Nanobody side chains at the surface of a bacterial toxin

The surface our nanobody covers is mostly helical, with a short strand at one edge. It mixes aromatic and aliphatic side chains with many acidic groups and some arginine. It belongs to a toxin from Gammaproteobacteria, possibly just one domain of the protein.

Target sequence: MSEYRLSEAAEQDLRDMYEFGFREFGELQADQFYNKLFDRIELMIDSPMLGKAADEIYPGLRRFEFTPYVVFYQIKDYGIYVLRLLRQSQIVKARHFETSLESDS

Starting nanobody: EVQLVESGGGQVETGGSLRLSCQASGSTSSIYFMAWFRQRPGKEREFVATIAWRTGDATYGSSVKGRFTISRDNAKSTVYLQMNSLKPEDTAVYYCYAGLKRGQSWGQGTQVTVSS

Predicted complex (target, then binder):
């Protein structure tokens, strides 16, 4: 396991996260937060069981906290597949993830 | 490691148009999205437009919506900003930004000056 991939929805969540942080806290804070996210993702690639199971939301789903966000992912043979980055205050439902599933190929 | 180089800045009259380009080089397969920001004289850097690299979906800051268009050419690893109906308030240094699989990159900026 040595890589990660983002769903289209997670890519959009990432754009939204950076834009929001930039607007609300400025460039320095937004850049630092963005870099810290990827440091945490590197840890999760190496140790994907460090997150929590979230099967009650969607089968096979896992999550880790990255305040004020929660990162939702699945373990894959190549590493991890990140489905969404959602704010901790959001009500999370299965349909948040149904369009983010990685296509079988 | 992605390097960004902006071009296309310059002087233009009010109501005129300019097209900015930002060419990415290096590990360009790692780009998730690109964006333009600007810094007007005496102001903080502000959001102008962003585009999803995979899909081409674009969003805009409220002050430029309807006048500016962001687009990309994945084959050339280039993002563009078409700026129409320019106003003196659009005078700024325009910066290219890339959100990457591992980190981010900023360009060094290109000056746009809109004369009255």
């Amino acid at each position: 396991m040595s890589e990660y991939r983002l769903s289209e929805a997670a890519e959009q969540d990432l754009r939204d996260m950076y834009e929001f942080g930039f607007r609300e806290f400025g460039e320095l804070q937004a850049d630092q937060f963005y870099n810290k996210l990827f440091d945490r993702i590197e840890l999760m690639i190496d140790s994907p069981m460090l997150g929590k199971a979230a099967d009650e939301i969607y089968p096979g789903l896992r999550r880790f906290e990255f305040t004020p966000y929660v990162v939702f992912y699945q373990i894959k043979d190549y590493g991890i597949y990140v489905l969404r980055l959602l704010r901790q205050s959001q009500i999370v439902k299965a349909r948040h993830f149904e369009t983010s599933l990685e296509s079988d190929s | 490691e992605v390097q960004l180089v902006e071009s296309g800045g310059g002087q233009v009259e009010t109501g005129g148009s300019l097209r900015l380009s930002c060419q990415a080089s290096g590990s360009t397969s790692s780009i998730y999205f690109m964006a333009w920001f600007r810094q007007r004289p005496g102001k903080e850097r502000e959001f102008v437009a962003t585009i999803a690299w995979r899909t081409g979906d674009a969003t805009y800051g409220s002050s430029v919506k309807g006048r500016f268009t962001i687009s990309r050419d994945n084959a050339k690893s280039t993002v563009y900003l078409q700026m129409n109906s320019l106003k003196p308030e659009d005078t700024a240094v325009y910066y290219c930004y890339a959100g990457l699989k591992r980190g981010q990159s900023w360009g060094q900026g290109t000056q746009v000056t809109v004369s009255s």

Residues are numbered sequentially along each chain, without an antibody numbering scheme. Every structure here is a model, and every effect on binding is a computed estimate that no experiment has tested. Each swap is made in the nanobody and compared with the running best, which is initially the starting design.

We begin with Phe33Met in CDR1, which is predicted to weaken binding sharply. The phenylalanine rests against the toxin's Leu14, Arg15, Tyr18 and Tyr34, whereas the methionine variant cannot be placed reliably. A flexible chain is probably a poor substitute for a broad, rigid ring in this cluster.

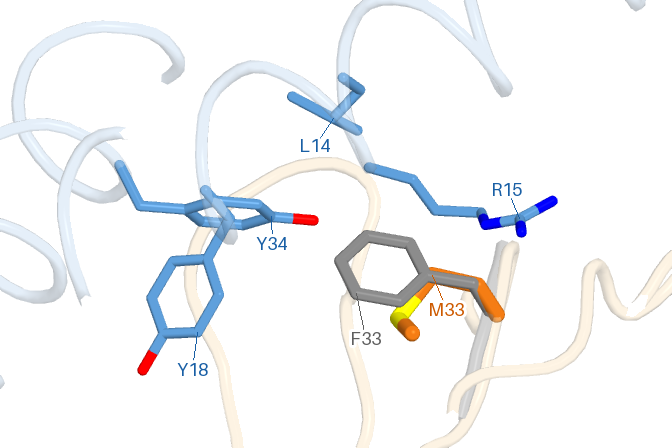
Phe33Met is overlaid on the earlier pose near the toxin's Leu14, Arg15, Tyr18 and Tyr34, with the old side chain gray, the new one orange and target residues blue. Each close-up shows one of several predicted models, with close polar atoms joined by dashes; the text goes by what most predictions agree on, which may be fewer bonds.

Round two brings Gln104Pro in CDR3, and predicted affinity rises. Glutamine hydrogen bonds to the toxin's Asn35 and the backbone of Asp31, and packs against Asp31 and Tyr34. Proline retains only the Tyr34 packing. Elsewhere, the nanobody's Thr50, Thr55 and Thr59 gain hydrogen bonds to the toxin's Arg15, Gln12 and Glu19, respectively, while some contacts go, including a salt bridge from its Lys101 to the toxin's Glu3. Proline may help by restraining the loop. This design becomes the running best.

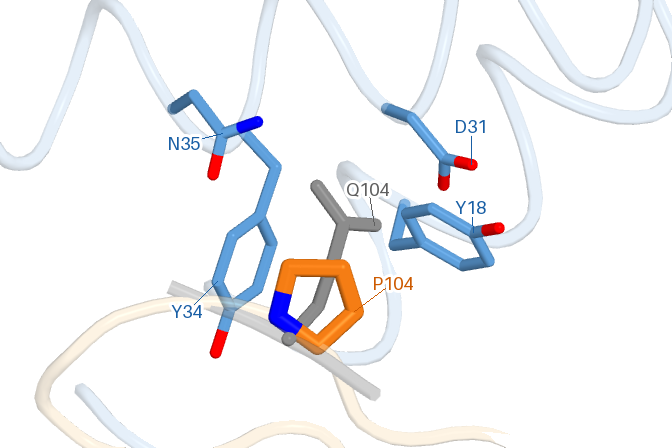
Gln104Pro is shown with the toxin's Tyr18, Asp31, Tyr34 and Asn35.

With Gly99Lys + Lys101Met, both in CDR3, the design ranks far worse. Gly99 only grazes the toxin's Tyr34, while Lys101 packs against Tyr4 and hydrogen bonds with it through the backbone. The variant has no dependable pose. Crowding at 99 or the lost charge at 101 could be responsible, and we cannot separate them.

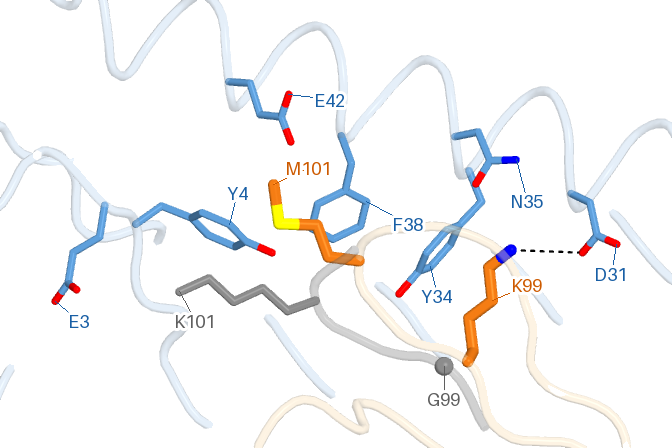
Gly99Lys + Lys101Met is shown with target residues including Glu3, Tyr4, Tyr34 and Phe38.

Next comes Ala52Leu + Arg102Lys, which is expected to enhance affinity. In CDR2, leucine keeps alanine's contact with the toxin's Gln12 and also reaches Arg15. In CDR3, lysine gives up arginine's salt bridge to Glu42 and merely brushes Tyr4 and Asn35. The nanobody's Pro104 and Trp106 pick up contacts with the toxin's Asp31, while its Thr55 loses the bond to Gln12. The added packing is a plausible benefit, but neither swap is tested alone. We carry both forward.

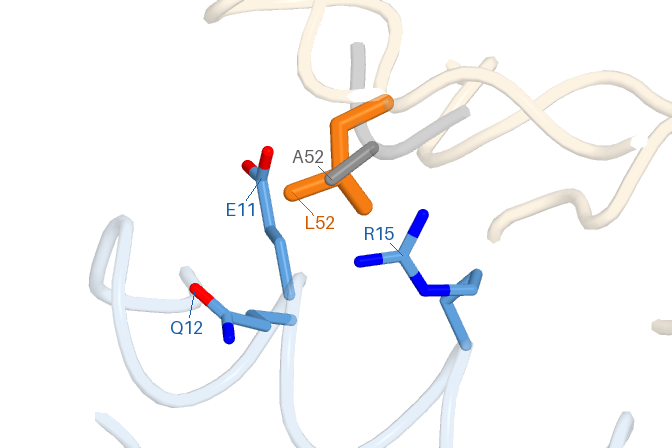
Ala52Leu is shown with the toxin's Glu11, Gln12 and Arg15.

In round five, Thr55Asp in CDR2 makes the modelled interaction much weaker. Threonine packs against the toxin's Glu8, and aspartate puts a negative charge beside that acidic side chain. Repulsion is the likely explanation.

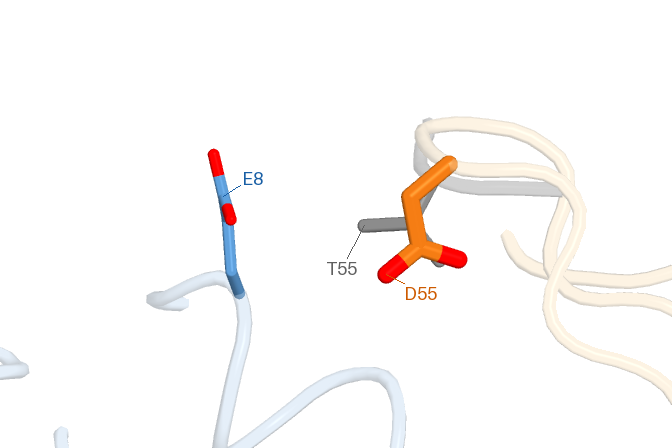
Thr55Asp is shown beside the toxin's Glu8.

Leu100Ala, in CDR3, is predicted to strengthen binding. Both residues hydrogen bond to the toxin's Tyr34 through their backbone, so the contacts do not explain the gain. The leucine side chain appears dispensable, and alanine joins the running best.

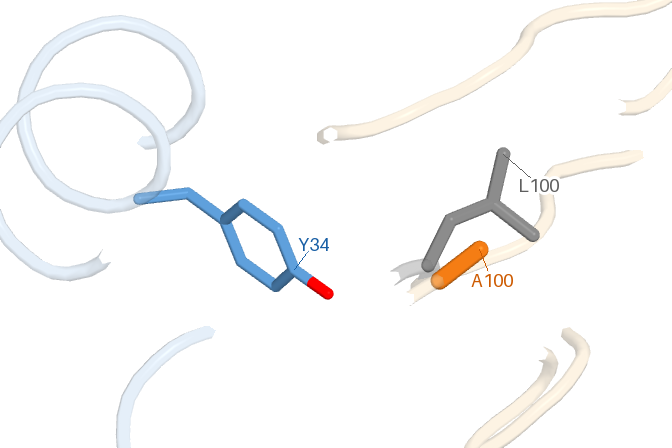
Leu100Ala is shown beside the toxin's Tyr34.

Round seven tries Thr55Asp on this updated design, and predicted affinity falls steeply. Threonine's packing again gives way to a carboxylate near the toxin's Glu8, consistent with the same repulsion.

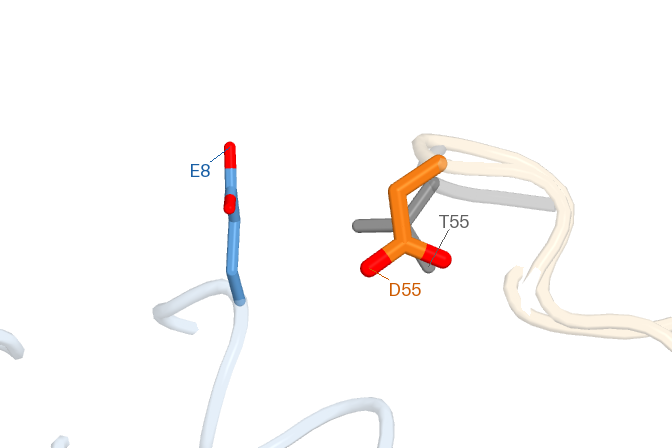
Thr55Asp is shown with the toxin's Glu8.

Then Gly99Leu in CDR3 ranks worse. Where glycine scarcely meets the toxin's Tyr34, leucine packs against both Tyr34 and Leu14, and the nanobody's Tyr32 and Thr50 gain hydrogen bonds to the toxin's Tyr4 and Glu19. But its Phe33 loses contact with Leu14, and its Pro104 with Tyr34. The new side chain seems to compete for surface that its neighbors already use.

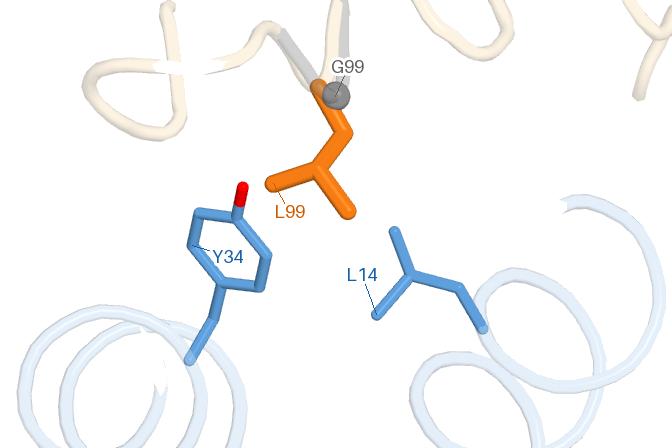
Gly99Leu is shown with the toxin's Leu14 and Tyr34.

Ala58Pro, in CDR2, leaves predicted affinity about the same. Either residue makes only glancing contact with the toxin's Arg15, so there is probably little to gain or lose. Alanine stays.

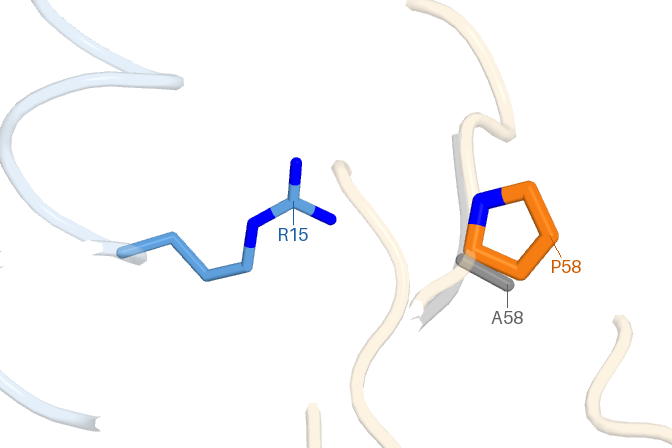
Ala58Pro is shown near the toxin's Arg15.

In round ten, Thr50Tyr in CDR2 is expected to reduce affinity greatly. Threonine both packs against and hydrogen bonds to the toxin's Arg15. With tyrosine, no trustworthy pose emerges. The ring may simply be too large for a space that suits a small hydroxyl side chain.

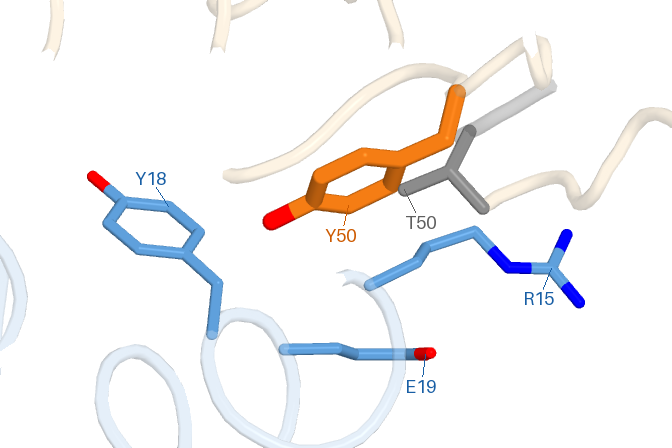
Thr50Tyr is shown with the toxin's Arg15, Tyr18 and Glu19.

For Asp57Tyr, in the same loop, the modelled interaction gets far weaker. Aspartate forms a salt bridge and a backbone hydrogen bond with the toxin's Arg15, and tyrosine preserves only the backbone bond. That points to the charge pairing as what matters. Notice that the predictions favor an acid here, facing arginine, and penalize one at 55, facing glutamate.

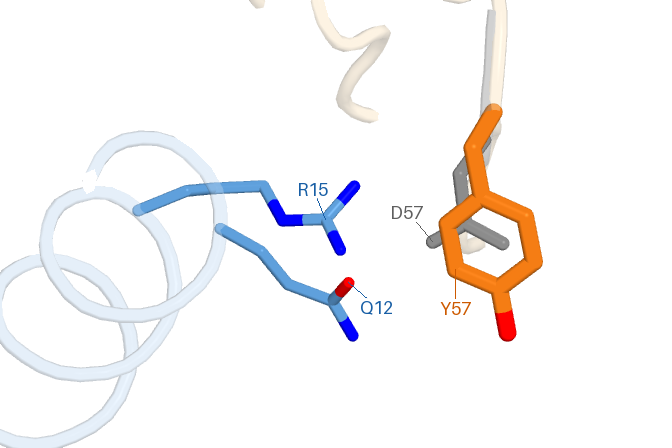
Asp57Tyr is shown with the toxin's Gln12 and Arg15.

Round twelve combines Thr55Asp + Gly99Leu, and the pair ranks far worse. Residue 55 no longer packs against the toxin's Glu8 and has no stable partner, perhaps because the charges push apart. Leu99 reaches the toxin's Leu14, Tyr34 and Phe38, while the nanobody's Tyr32 loses Phe38 and its Phe33 loses Leu14. New contacts with the toxin's Tyr4 and Glu19 apparently do not compensate. Each swap also ranks worse alone.

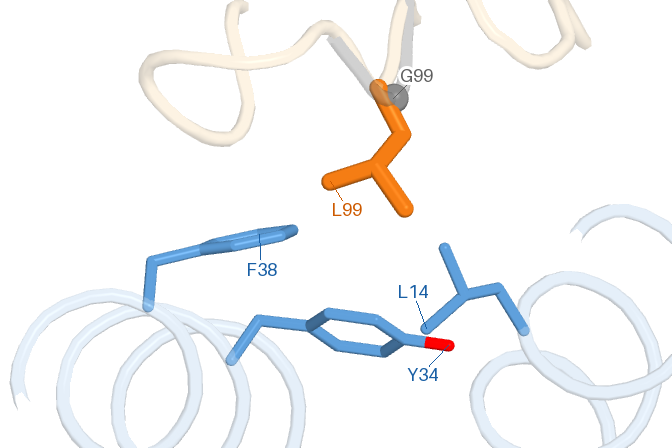
Gly99Leu is shown with the toxin's Leu14, Tyr34 and Phe38.

With Trp53Arg in CDR2, predicted binding is essentially unchanged. Neither side chain holds a lasting contact with the toxin, which probably explains why such different chemistry matters so little. We keep tryptophan.

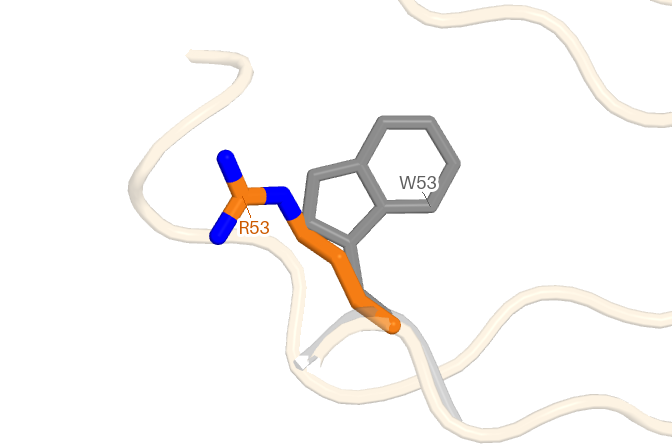
Trp53Arg is shown with no target residue near enough to draw.

Gly103Ser, in CDR3, ranks about level with the running best. Both residues just skim the toxin's Tyr34 and Asn35. The nanobody's Lys102 gains a backbone hydrogen bond to the toxin's Tyr4, while its Pro104 loses contact with Asp31, possibly an even trade. Glycine remains.

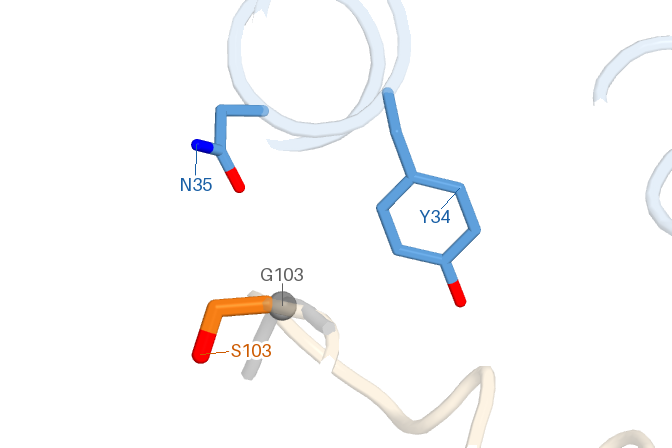
Gly103Ser is shown with the toxin's Tyr34 and Asn35.

In round fifteen we have Pro104Ile, and predicted affinity falls. Isoleucine packs against the toxin's Asp31 and Tyr34 just as proline does, and the nanobody's Trp106 even adds a hydrogen bond to Glu27. The contacts therefore do not account for the drop. Since proline outranks both glutamine and isoleucine, its constraint on the backbone is a reasonable guess.

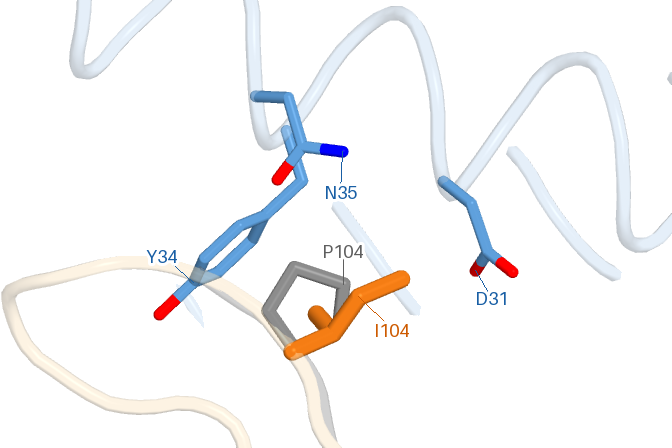
Pro104Ile is shown with the toxin's Asp31, Tyr34 and Asn35.

Thr55Gln has little effect on the modelled interaction. Glutamine keeps threonine's packing against the toxin's Glu8 and adds a hydrogen bond to that residue's backbone. Tolerance of a larger, neutral side chain suggests that aspartate's problem is its charge. Threonine is retained.

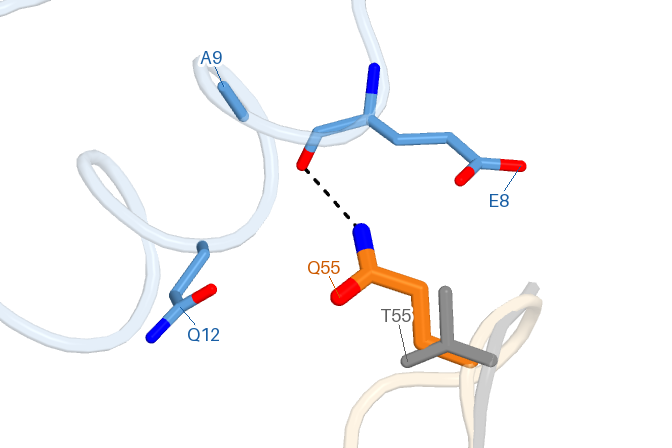
Thr55Gln is shown with the toxin's Glu8, Ala9 and Gln12.

Ala58Pro + Gly99Leu is predicted to weaken binding. Position 58 still only grazes the toxin's Arg15, and Leu99 again packs against Leu14 and Tyr34. Contacts with Tyr4 and Glu19 appear, but the nanobody's Tyr32, Phe33 and Thr55 lose their packing against the toxin's Phe38, Leu14 and Glu8, respectively. Given how each swap behaves alone, leucine is the likelier cause.

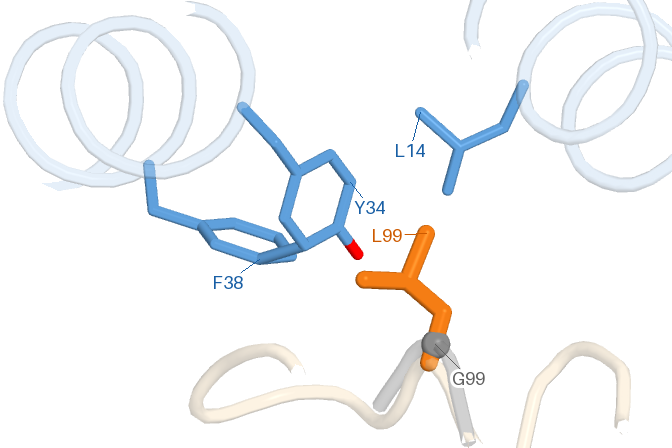
Gly99Leu is shown alongside the toxin's Leu14, Tyr34 and Phe38.

The best design overall carries Ala52Leu + Leu100Ala + Arg102Lys + Gln104Pro. It ranks far better than the start, and its interface is predicted with confidence.

Final nanobody: EVQLVESGGGQVETGGSLRLSCQASGSTSSIYFMAWFRQRPGKEREFVATILWRTGDATYGSSVKGRFTISRDNAKSTVYLQMNSLKPEDTAVYYCYAGAKKGPSWGQGTQVTVSS

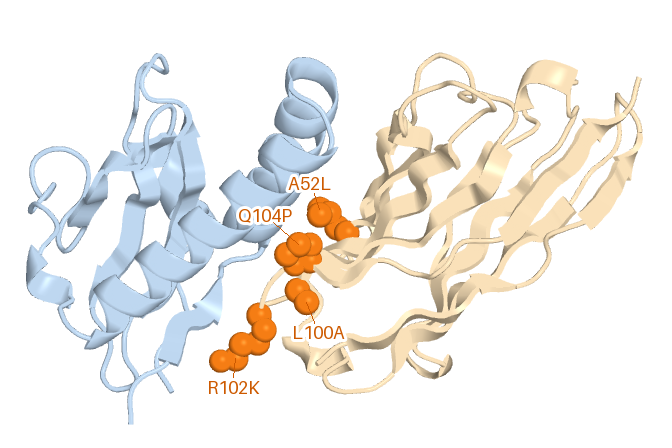
The final complex has the toxin in pale blue, the nanobody in pale orange and the side chains that differ from the start as orange spheres.

So what does this toxin want from a binder? The predictions favor an aromatic ring at nanobody position 33, against the toxin's Leu14, Arg15, Tyr18 and Tyr34. Around Arg15 they favor a small hydroxyl side chain at 50 and an acid at 57. In CDR3 they favor glycine at 99, alanine at 100 and proline at 104, with Lys101 kept beside the toxin's Tyr4. Leu52 and Lys102 are supported only as a pair.

Other contacts in the model are never varied. The nanobody's Tyr32 covers the toxin's Leu6, Leu14 and Phe38, and its Arg54 pairs with Glu8 and Glu11. Its Phe37, Tyr97 and Trp106 cover the toxin's Tyr18 and Phe22 between them, and its Arg45 pairs with Glu27.

The predictions leave some freedom at nanobody positions 53, 58 and 103, and accept either neutral polar residue tried at 55. They argue against a negative charge facing the toxin's Glu8, against losing the ring at 33 or the acid at 57, and against bulk at 50 or 99.